# Side-chain chemistry at the interface of a minibinder and a Chloroflexota cupin

## The covered surface

The binder covered an exposed loop and the neighbouring β-strands of a cupin from unclassified Chloroflexota, whose sequence may represent one domain of the protein. The binder itself was a helical miniprotein of 77 residues. Effects on binding were assessed by computer, so structures and outcomes alike were calculated rather than measured.

Target sequence: MSRPELEARLRSEGLDAGAWSNGPGDRYAAHLHGYDKVLVCTAGSIRFGLPEHGGSAVLAVGDRLDLPAGTTHDAVVGPAGVTCLEADLPAGRLAELCRRVAGEW

Starting binder sequence: QYSREEKERLARRAVEVIEETAEKMGKSAEEVFREQIREAGASERRIAREAEKFGGHDERFEFFLKHPELAERLLRA

Folding the sequences together gives this model.
Amino acid sequence: MSRPELEARLRSEGLDAGAWSNGPGDRYAAHLHGYDKVLVCTAGSIRFGLPEHGGSAVLAVGDRLDLPAGTTHDAVVGPAGVTCLEADLPAGRLAELCRRVAGEW
Amino acid sequence: QYSREEKERLARRAVEVIEETAEKMGKSAEEVFREQIREAGASERRIAREAEKFGGHDERFEFFLKHPELAERLLRA
């Protein structure tokens, strides 16, 4: 799946996404946001640690993470770096924390 | 490449993330701030050292105004 196709899918849901990239092995210490996020990986990979849920979510190209406000998470960028599309929403728009695999969303 | 309005928006949001995280995790905002910047600025020891000087709310806001790229990075994930 190409980035334009993924952008179009997000836009069809009313999600206005911007893009960002990080280098290989970049880390984010555990934190949370007071707003909802939808994240879609378009290049490379990133692993989100989800300590409140006892696991992690790895996003490869085309994978999506619905990240509700108040969800504690950390992150480690994969060995090839990562590029993601991100749409921010007011809290309460996402029903649940959910990882969606490429082709299934 | 950041406008003044964009720097202010990023700084406000970054401080909010830190404060909300600190409250949820039972940590001080100062501790969360230093931890987040340490991860974001791992390749820039000078910036990490500068962050050690800032403890209060207004100082953290001013830090992010001075470093909008770090505010933006903190908000990405």
């Amino acid at each position: 799946m190409s980035r334009p196709e993924l952008e179009a899918r997000l836009r069809s849901e009313g999600l206005d996404a911007g893009a960002w990239s990080n280098g290989p092995g970049d880390r984010y210490a555990a934190h949370l946001h007071g707003y909802d996020k939808v994240l879609v990986c378009t290049a490379g990979s990133i692993r989100f640690g989800l300590p409140e849920h006892g696991g992690s979510a790895v996003l490869a190209v085309g994978d999506r993470l619905d990240l509700p406000a108040g969800t504690t998470h950390d992150a480690v960028v994969g060995p090839a770096g990562v590029t993601c599309l991100e749409a921010d929403l007011p809290a309460g728009r996402l029903a649940e924390l959910c990882r969606r695999v490429a082709g299934e969303w | 490449q950041y406008s003044r309005e964009e720097k202010e928006r990023l700084a406000r949001r970054a401080v909010e993330v830190i404060e909300e995280t600190a409250e949820k995790m039972g940590k001080s905002a100062e501790e969360v701030f230093r931890e987040q910047i340490r991860e974001a600025g791992a390749s820039e020891r000078r910036i990490a050292r500068e962050a050690e000087k800032f403890g209060g709310h207004d100082e953290r806001f001013e830090f992010f105004l001075k470093h909008p790229e770090l505010a933006e990075r903190l908000l990405r994930a």

Helices 1 and 2 of the binder lay against the target loop running from Ala29 to Tyr35, while helix 5 and the C-terminal tail met the strands bearing target Trp20, Tyr28 and Lys37. Each step edited the working design, the best variant found up to that point, and was compared with it.

## The loop and the adjoining strands

With K24N and R73A, the modelled association with the target seemed to deteriorate, and neither edit was kept. Binder Lys24 had formed a salt bridge with target Glu52 and a hydrogen bond to the Gly70 backbone; the shorter, neutral asparagine bonded to target Thr72 instead. Ala73 lost the arginine's hydrogen bonds to target Arg27 and Tyr28. Either loss could have been responsible.

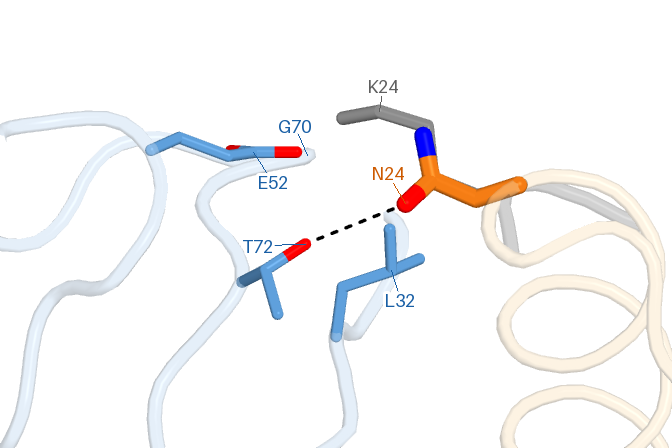
K24N beside target Leu32, Glu52, Gly70 and Thr72, with the old side chain in gray, the new one in orange and target residues in blue. Each close-up shows one of several predicted models, with close polar atoms joined by dashes; the text goes by what most predictions agree on, which may be fewer bonds.

For E39L, the predicted binding verdict was neutral, and the glutamate stayed. In helix 2, it had rested against target Arg27 and Ala29, whereas leucine met only Ala29. Its charge therefore appeared dispensable.

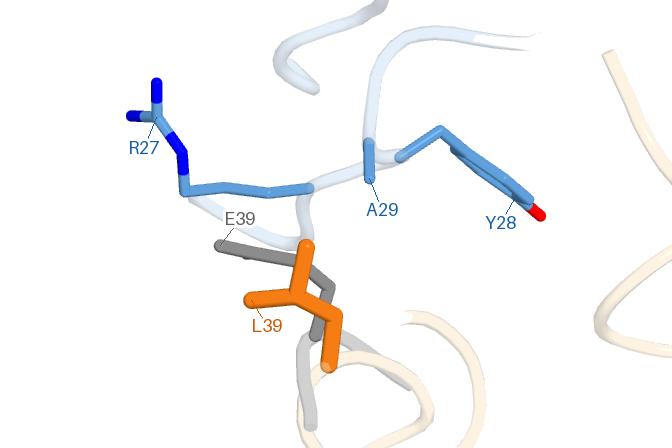
E39L with target Arg27, Tyr28 and Ala29.

The verdict on T21Y with R76V was greatly reduced predicted binding, and the pair was discarded. Binder Thr21 had lain against target His31 and bonded to the Leu32 backbone, while Arg76 in the tail had made hydrogen bonds to target Trp20, Ser21, Asn22 and Lys37. The variant could not be placed reliably on the target, so crowding by tyrosine and the loss of arginine's bonds remained only possible explanations.

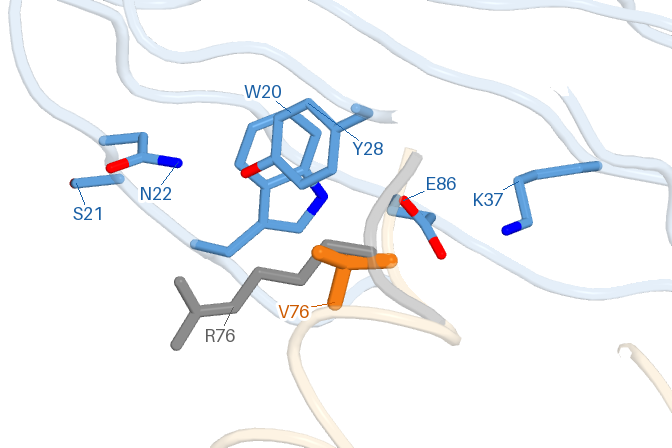
R76V with target Trp20, Ser21, Asn22, Tyr28, Lys37 and Glu86.

Once E20L was introduced, binding was expected to increase, and this variant became the working design. In helix 1, the glutamate's hydrogen bond to the backbone of target Gly34 gave way to contact between leucine and target Leu32. Covering that nonpolar side chain was probably worth more than a hydrogen bond that water could also supply.

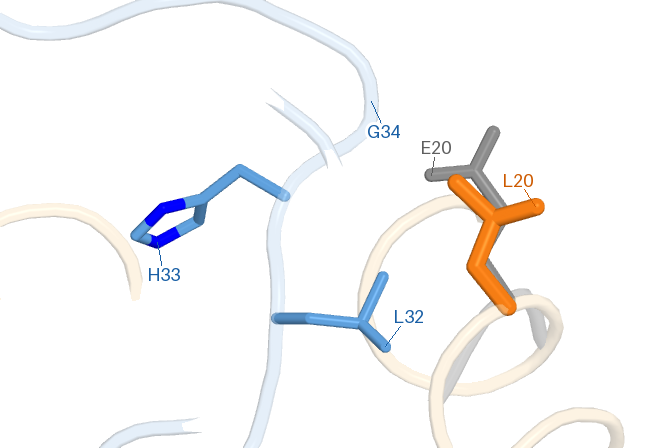
E20L with target Leu32, His33 and Gly34.

## The pocket and the binder's scaffold

With T21V and A77W, the predicted association deteriorated sharply, and both edits were dropped. The binder's terminal alanine had rested on target Tyr28; tryptophan reached into a largely hydrophobic pocket that included target Trp20, Leu39, Ile46, Phe48 and Cys84. Valine, lacking a hydroxyl, lost the bond to the target Leu32 backbone, and binder Lys24 and Gln36 also lost their bonds to the target backbone. The indole may have been too bulky, or the valine may have loosened the hold on the loop.

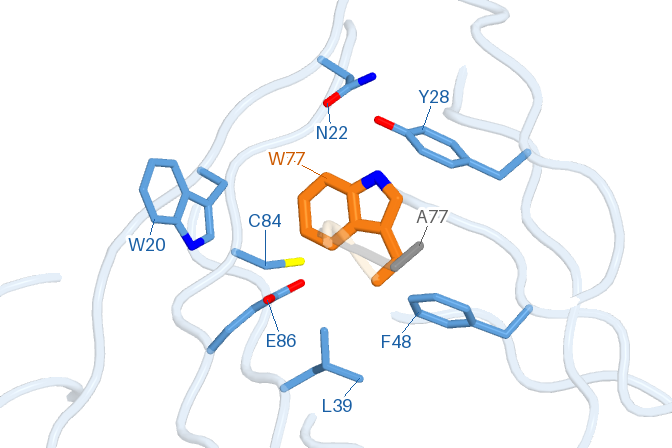
A77W among target Trp20, Asn22, Tyr28, Leu39, Phe48, Cys84 and Glu86.

The computed verdict for R60F was neutral, and the edit was not adopted. Neither side chain at this helix 4 position made lasting contact with the target, consistent with the lack of effect.

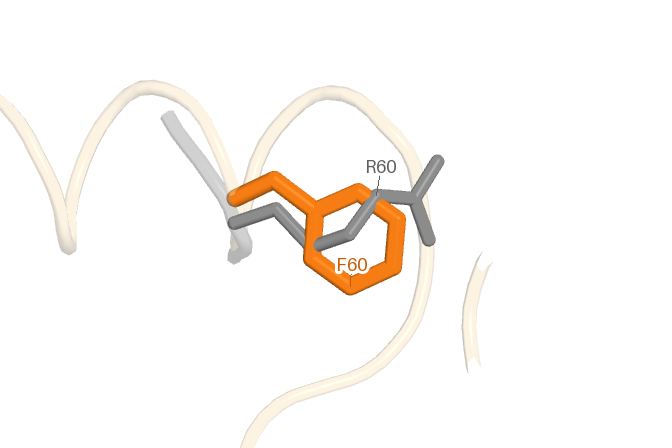
R60F, with no target residue close enough to be drawn.

The verdict on L20I with L74F was essentially unchanged predicted binding, so both leucines remained. Isoleucine preserved the contact with target Leu32 and added His33, while phenylalanine in helix 5 only grazed target Tyr28, much as leucine had. Both hydrophobic exchanges appeared tolerable, although opposing effects could have cancelled.

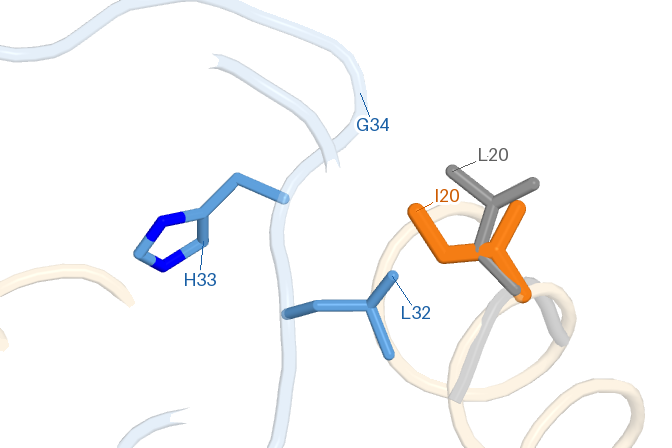
L20I with target Leu32, His33 and Gly34.

Once G56T and A77Y were made, binding was expected to increase, and both passed into the working design. Position 56, in a binder loop, stayed clear of the target. Tyr77 extended well beyond the alanine, lying among target Trp20, Tyr28, Leu39, Ile46, Phe48 and Cys84. It formed a hydrogen bond with target Asn22, and its backbone bonded to target His33, His73 and Glu86. Binder Glu72 and Arg73 also settled against target Trp20. An aromatic ring with a polar tip plausibly suited this pocket, although a contribution from Thr56 could not be excluded.

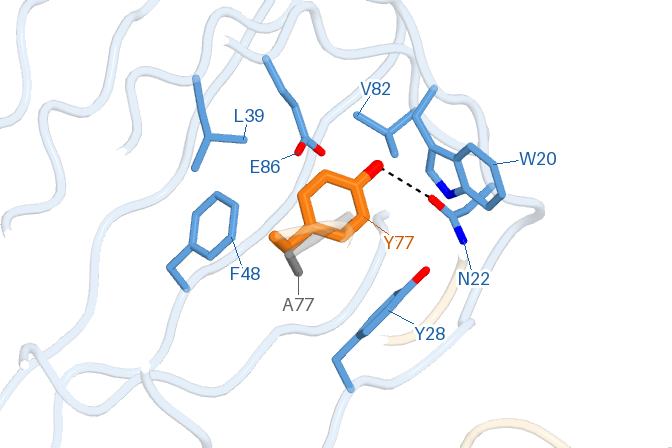
A77Y among target Trp20, Asn22, Tyr28, Leu39, Phe48, Val82 and Glu86.

## The helical face and its surroundings

With T21N and E35M, the modelled association deteriorated severely, and the pair was rejected. Asparagine retained threonine's contacts with target His31 and Leu32, and methionine gave up only a faint contact with target Ala29. These local changes did not explain so large a decline. Binder Lys24 and Gln36, however, lost their bonds to target Gly70 and Ala30, suggesting a shifted fit along the loop.

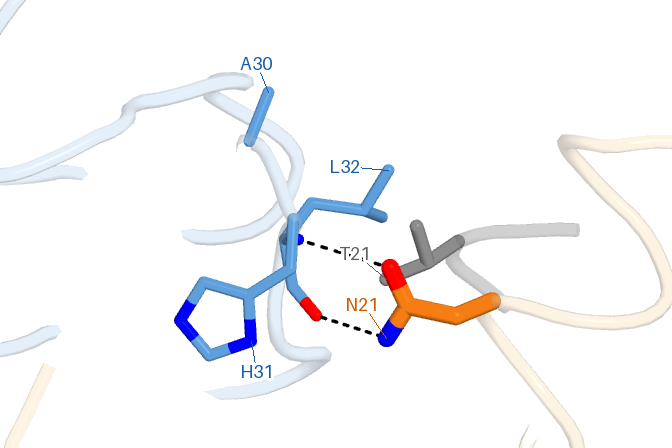
T21N with target Ala30, His31 and Leu32.

For L20M, the predicted verdict was neutral, and leucine was retained. Methionine still covered target Leu32 and also touched Gly34. The position seemed to need nonpolar surface more than a particular shape.

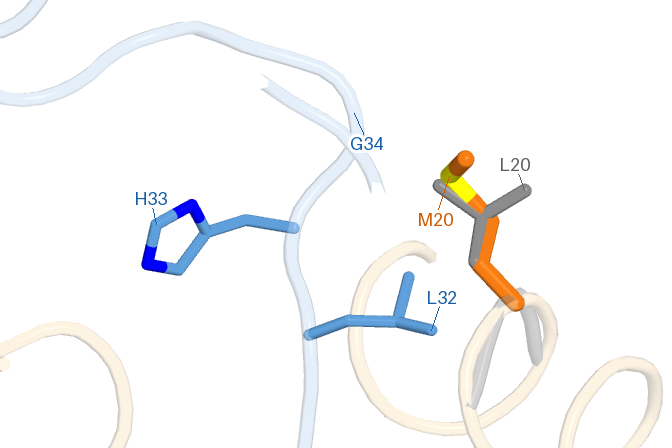
L20M with target Leu32, His33 and Gly34.

The verdict on F54K was reduced computed binding, and the phenylalanine stayed. Neither residue in this binder loop made steady contact with the target, yet binder Glu72 and Arg73 came away from target Trp20. The effect was presumably indirect, perhaps because the aromatic ring supported the binder's fold.

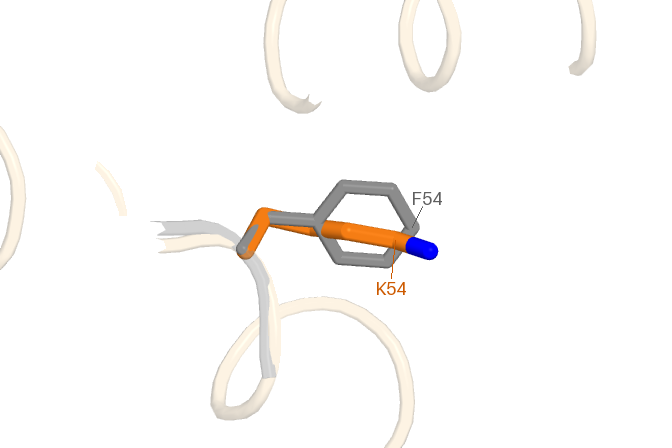
F54K, with no target residue close enough to be drawn.

Once Q36T and E39A were combined, binding was expected to fall steeply, and neither was carried forward. Binder Gln36 had bonded to the backbone of target Ala29 and Ala30, whereas threonine merely brushed Tyr28. Ala39 also lost contact with target Ala29. Shortening both side chains apparently weakened the hold of helix 2 on the loop, although their shares could not be separated.

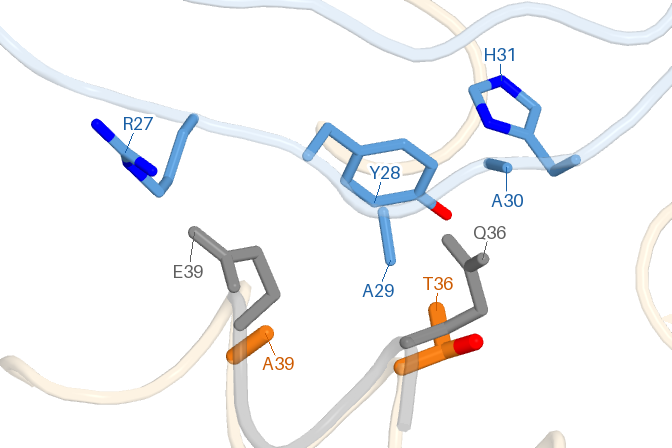
Q36T and E39A with target Arg27, Tyr28, Ala29, Ala30 and His31.

## Contacts with the target's backbone and aromatic residues

With T21V and R73L, the predicted association seemed to deteriorate, and the working design was left as it was. Valine again touched target His31 and Leu32 without threonine's hydrogen bond. Leu73 lost arginine's bond to the target Arg27 backbone and its contact with Trp20, and only skimmed Tyr28. Both edits removed a hydrogen-bond donor, and neither could be blamed alone.

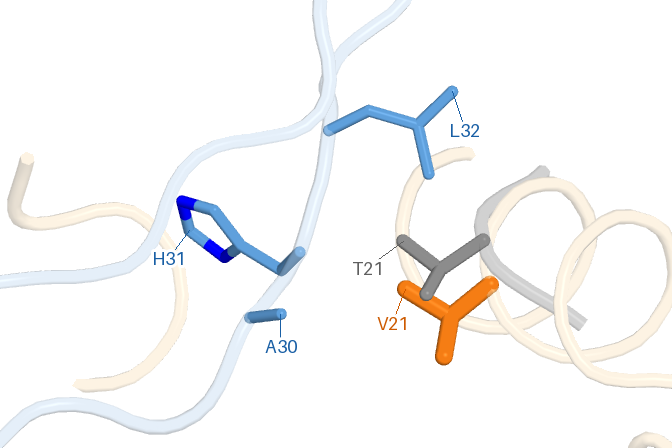
T21V with target Ala30, His31 and Leu32.

For Y77V, the predicted verdict was unfavorable, so tyrosine was kept. Valine still met target Trp20, Tyr28 and Phe48, but lost Leu39, Ile46, Cys84 and the bonds to Asn22 and Glu86. Because binder Thr56 was unchanged, this step showed that the tyrosine itself mattered in the model, probably through its reach and polar tip.

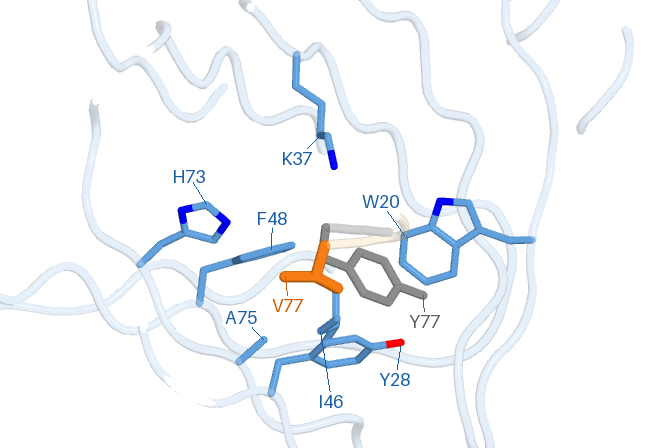
Y77V with target Trp20, Tyr28, Lys37, Ile46, Phe48, His73 and Ala75.

The verdict on Q36N was reduced predicted binding, and the edit was set aside. Asparagine kept the amide but was one methylene shorter, and it bonded to target His31 instead of the backbone of Ala29 and Ala30. As with threonine, the side chain apparently lacked glutamine's reach.

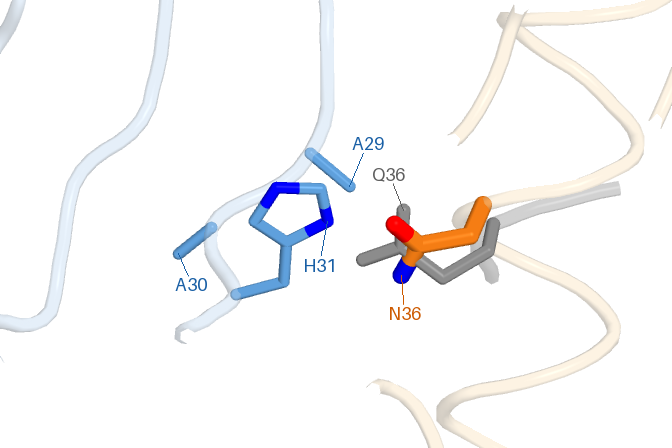
Q36N with target Ala29, Ala30 and His31.

Once R46H was introduced, binding was expected to decrease, and the arginine was retained. This helix 3 position made no persistent target contact in either form. Binder Arg73 and Arg76 stopped resting against target Tyr28 and Glu86, respectively, but the contacts did not reveal why.

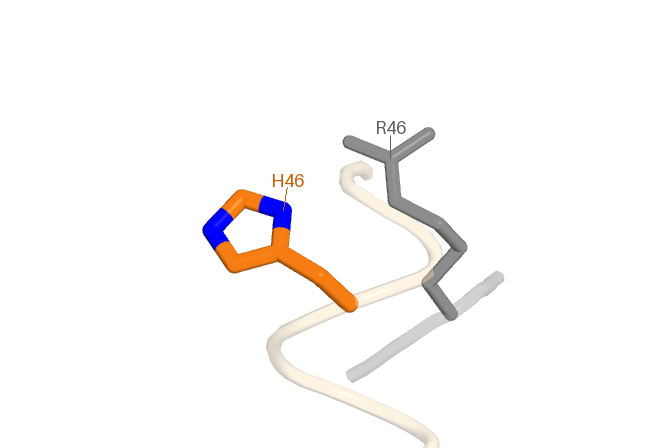
R46H, with no target residue close enough to be drawn.

## The resulting interface

The best design overall carried E20L, G56T and A77Y. It was predicted to bind better than the starting design, and its interface was modelled with confidence.

Final binder sequence: QYSREEKERLARRAVEVIELTAEKMGKSAEEVFREQIREAGASERRIAREAEKFGTHDERFEFFLKHPELAERLLRY

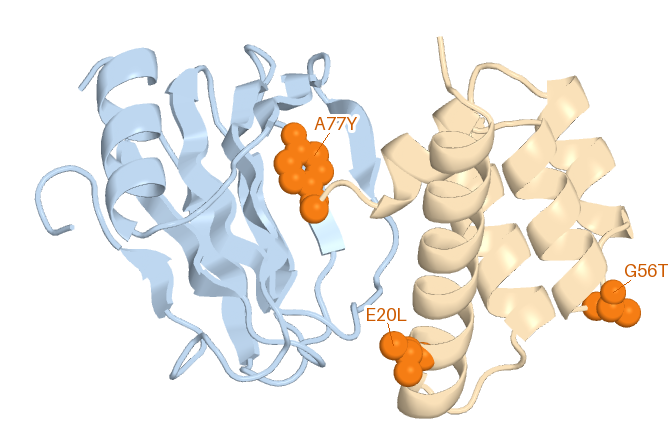
The whole final complex, with the target in pale blue, the binder in pale orange and the side chains that differ from the start as orange spheres.

The predictions favored a binder that filled the target's pocket while holding the adjacent loop. Binder position 77 was best served by tyrosine, which combined hydrophobic contact with a bond to target Asn22; valine appeared too small, and tryptophan was tested only in a pair that fared poorly. Position 20 favored a nonpolar side chain against target Leu32, with leucine, methionine and apparently isoleucine serving alike. Position 36 favored an amide with glutamine's reach to the target backbone.

Binder Thr21, Lys24, Arg73 and Arg76 also seemed worth preserving, the first as a small hydrogen-bonding residue against the loop and the others as long, basic side chains, although each was changed only alongside another edit. Binder Arg13, with its salt bridge to target Asp88, went untested. The predictions argued against shortening the side chains that bonded to the target backbone, and against assuming that positions outside the interface, such as binder Phe54 and Arg46, were free to change.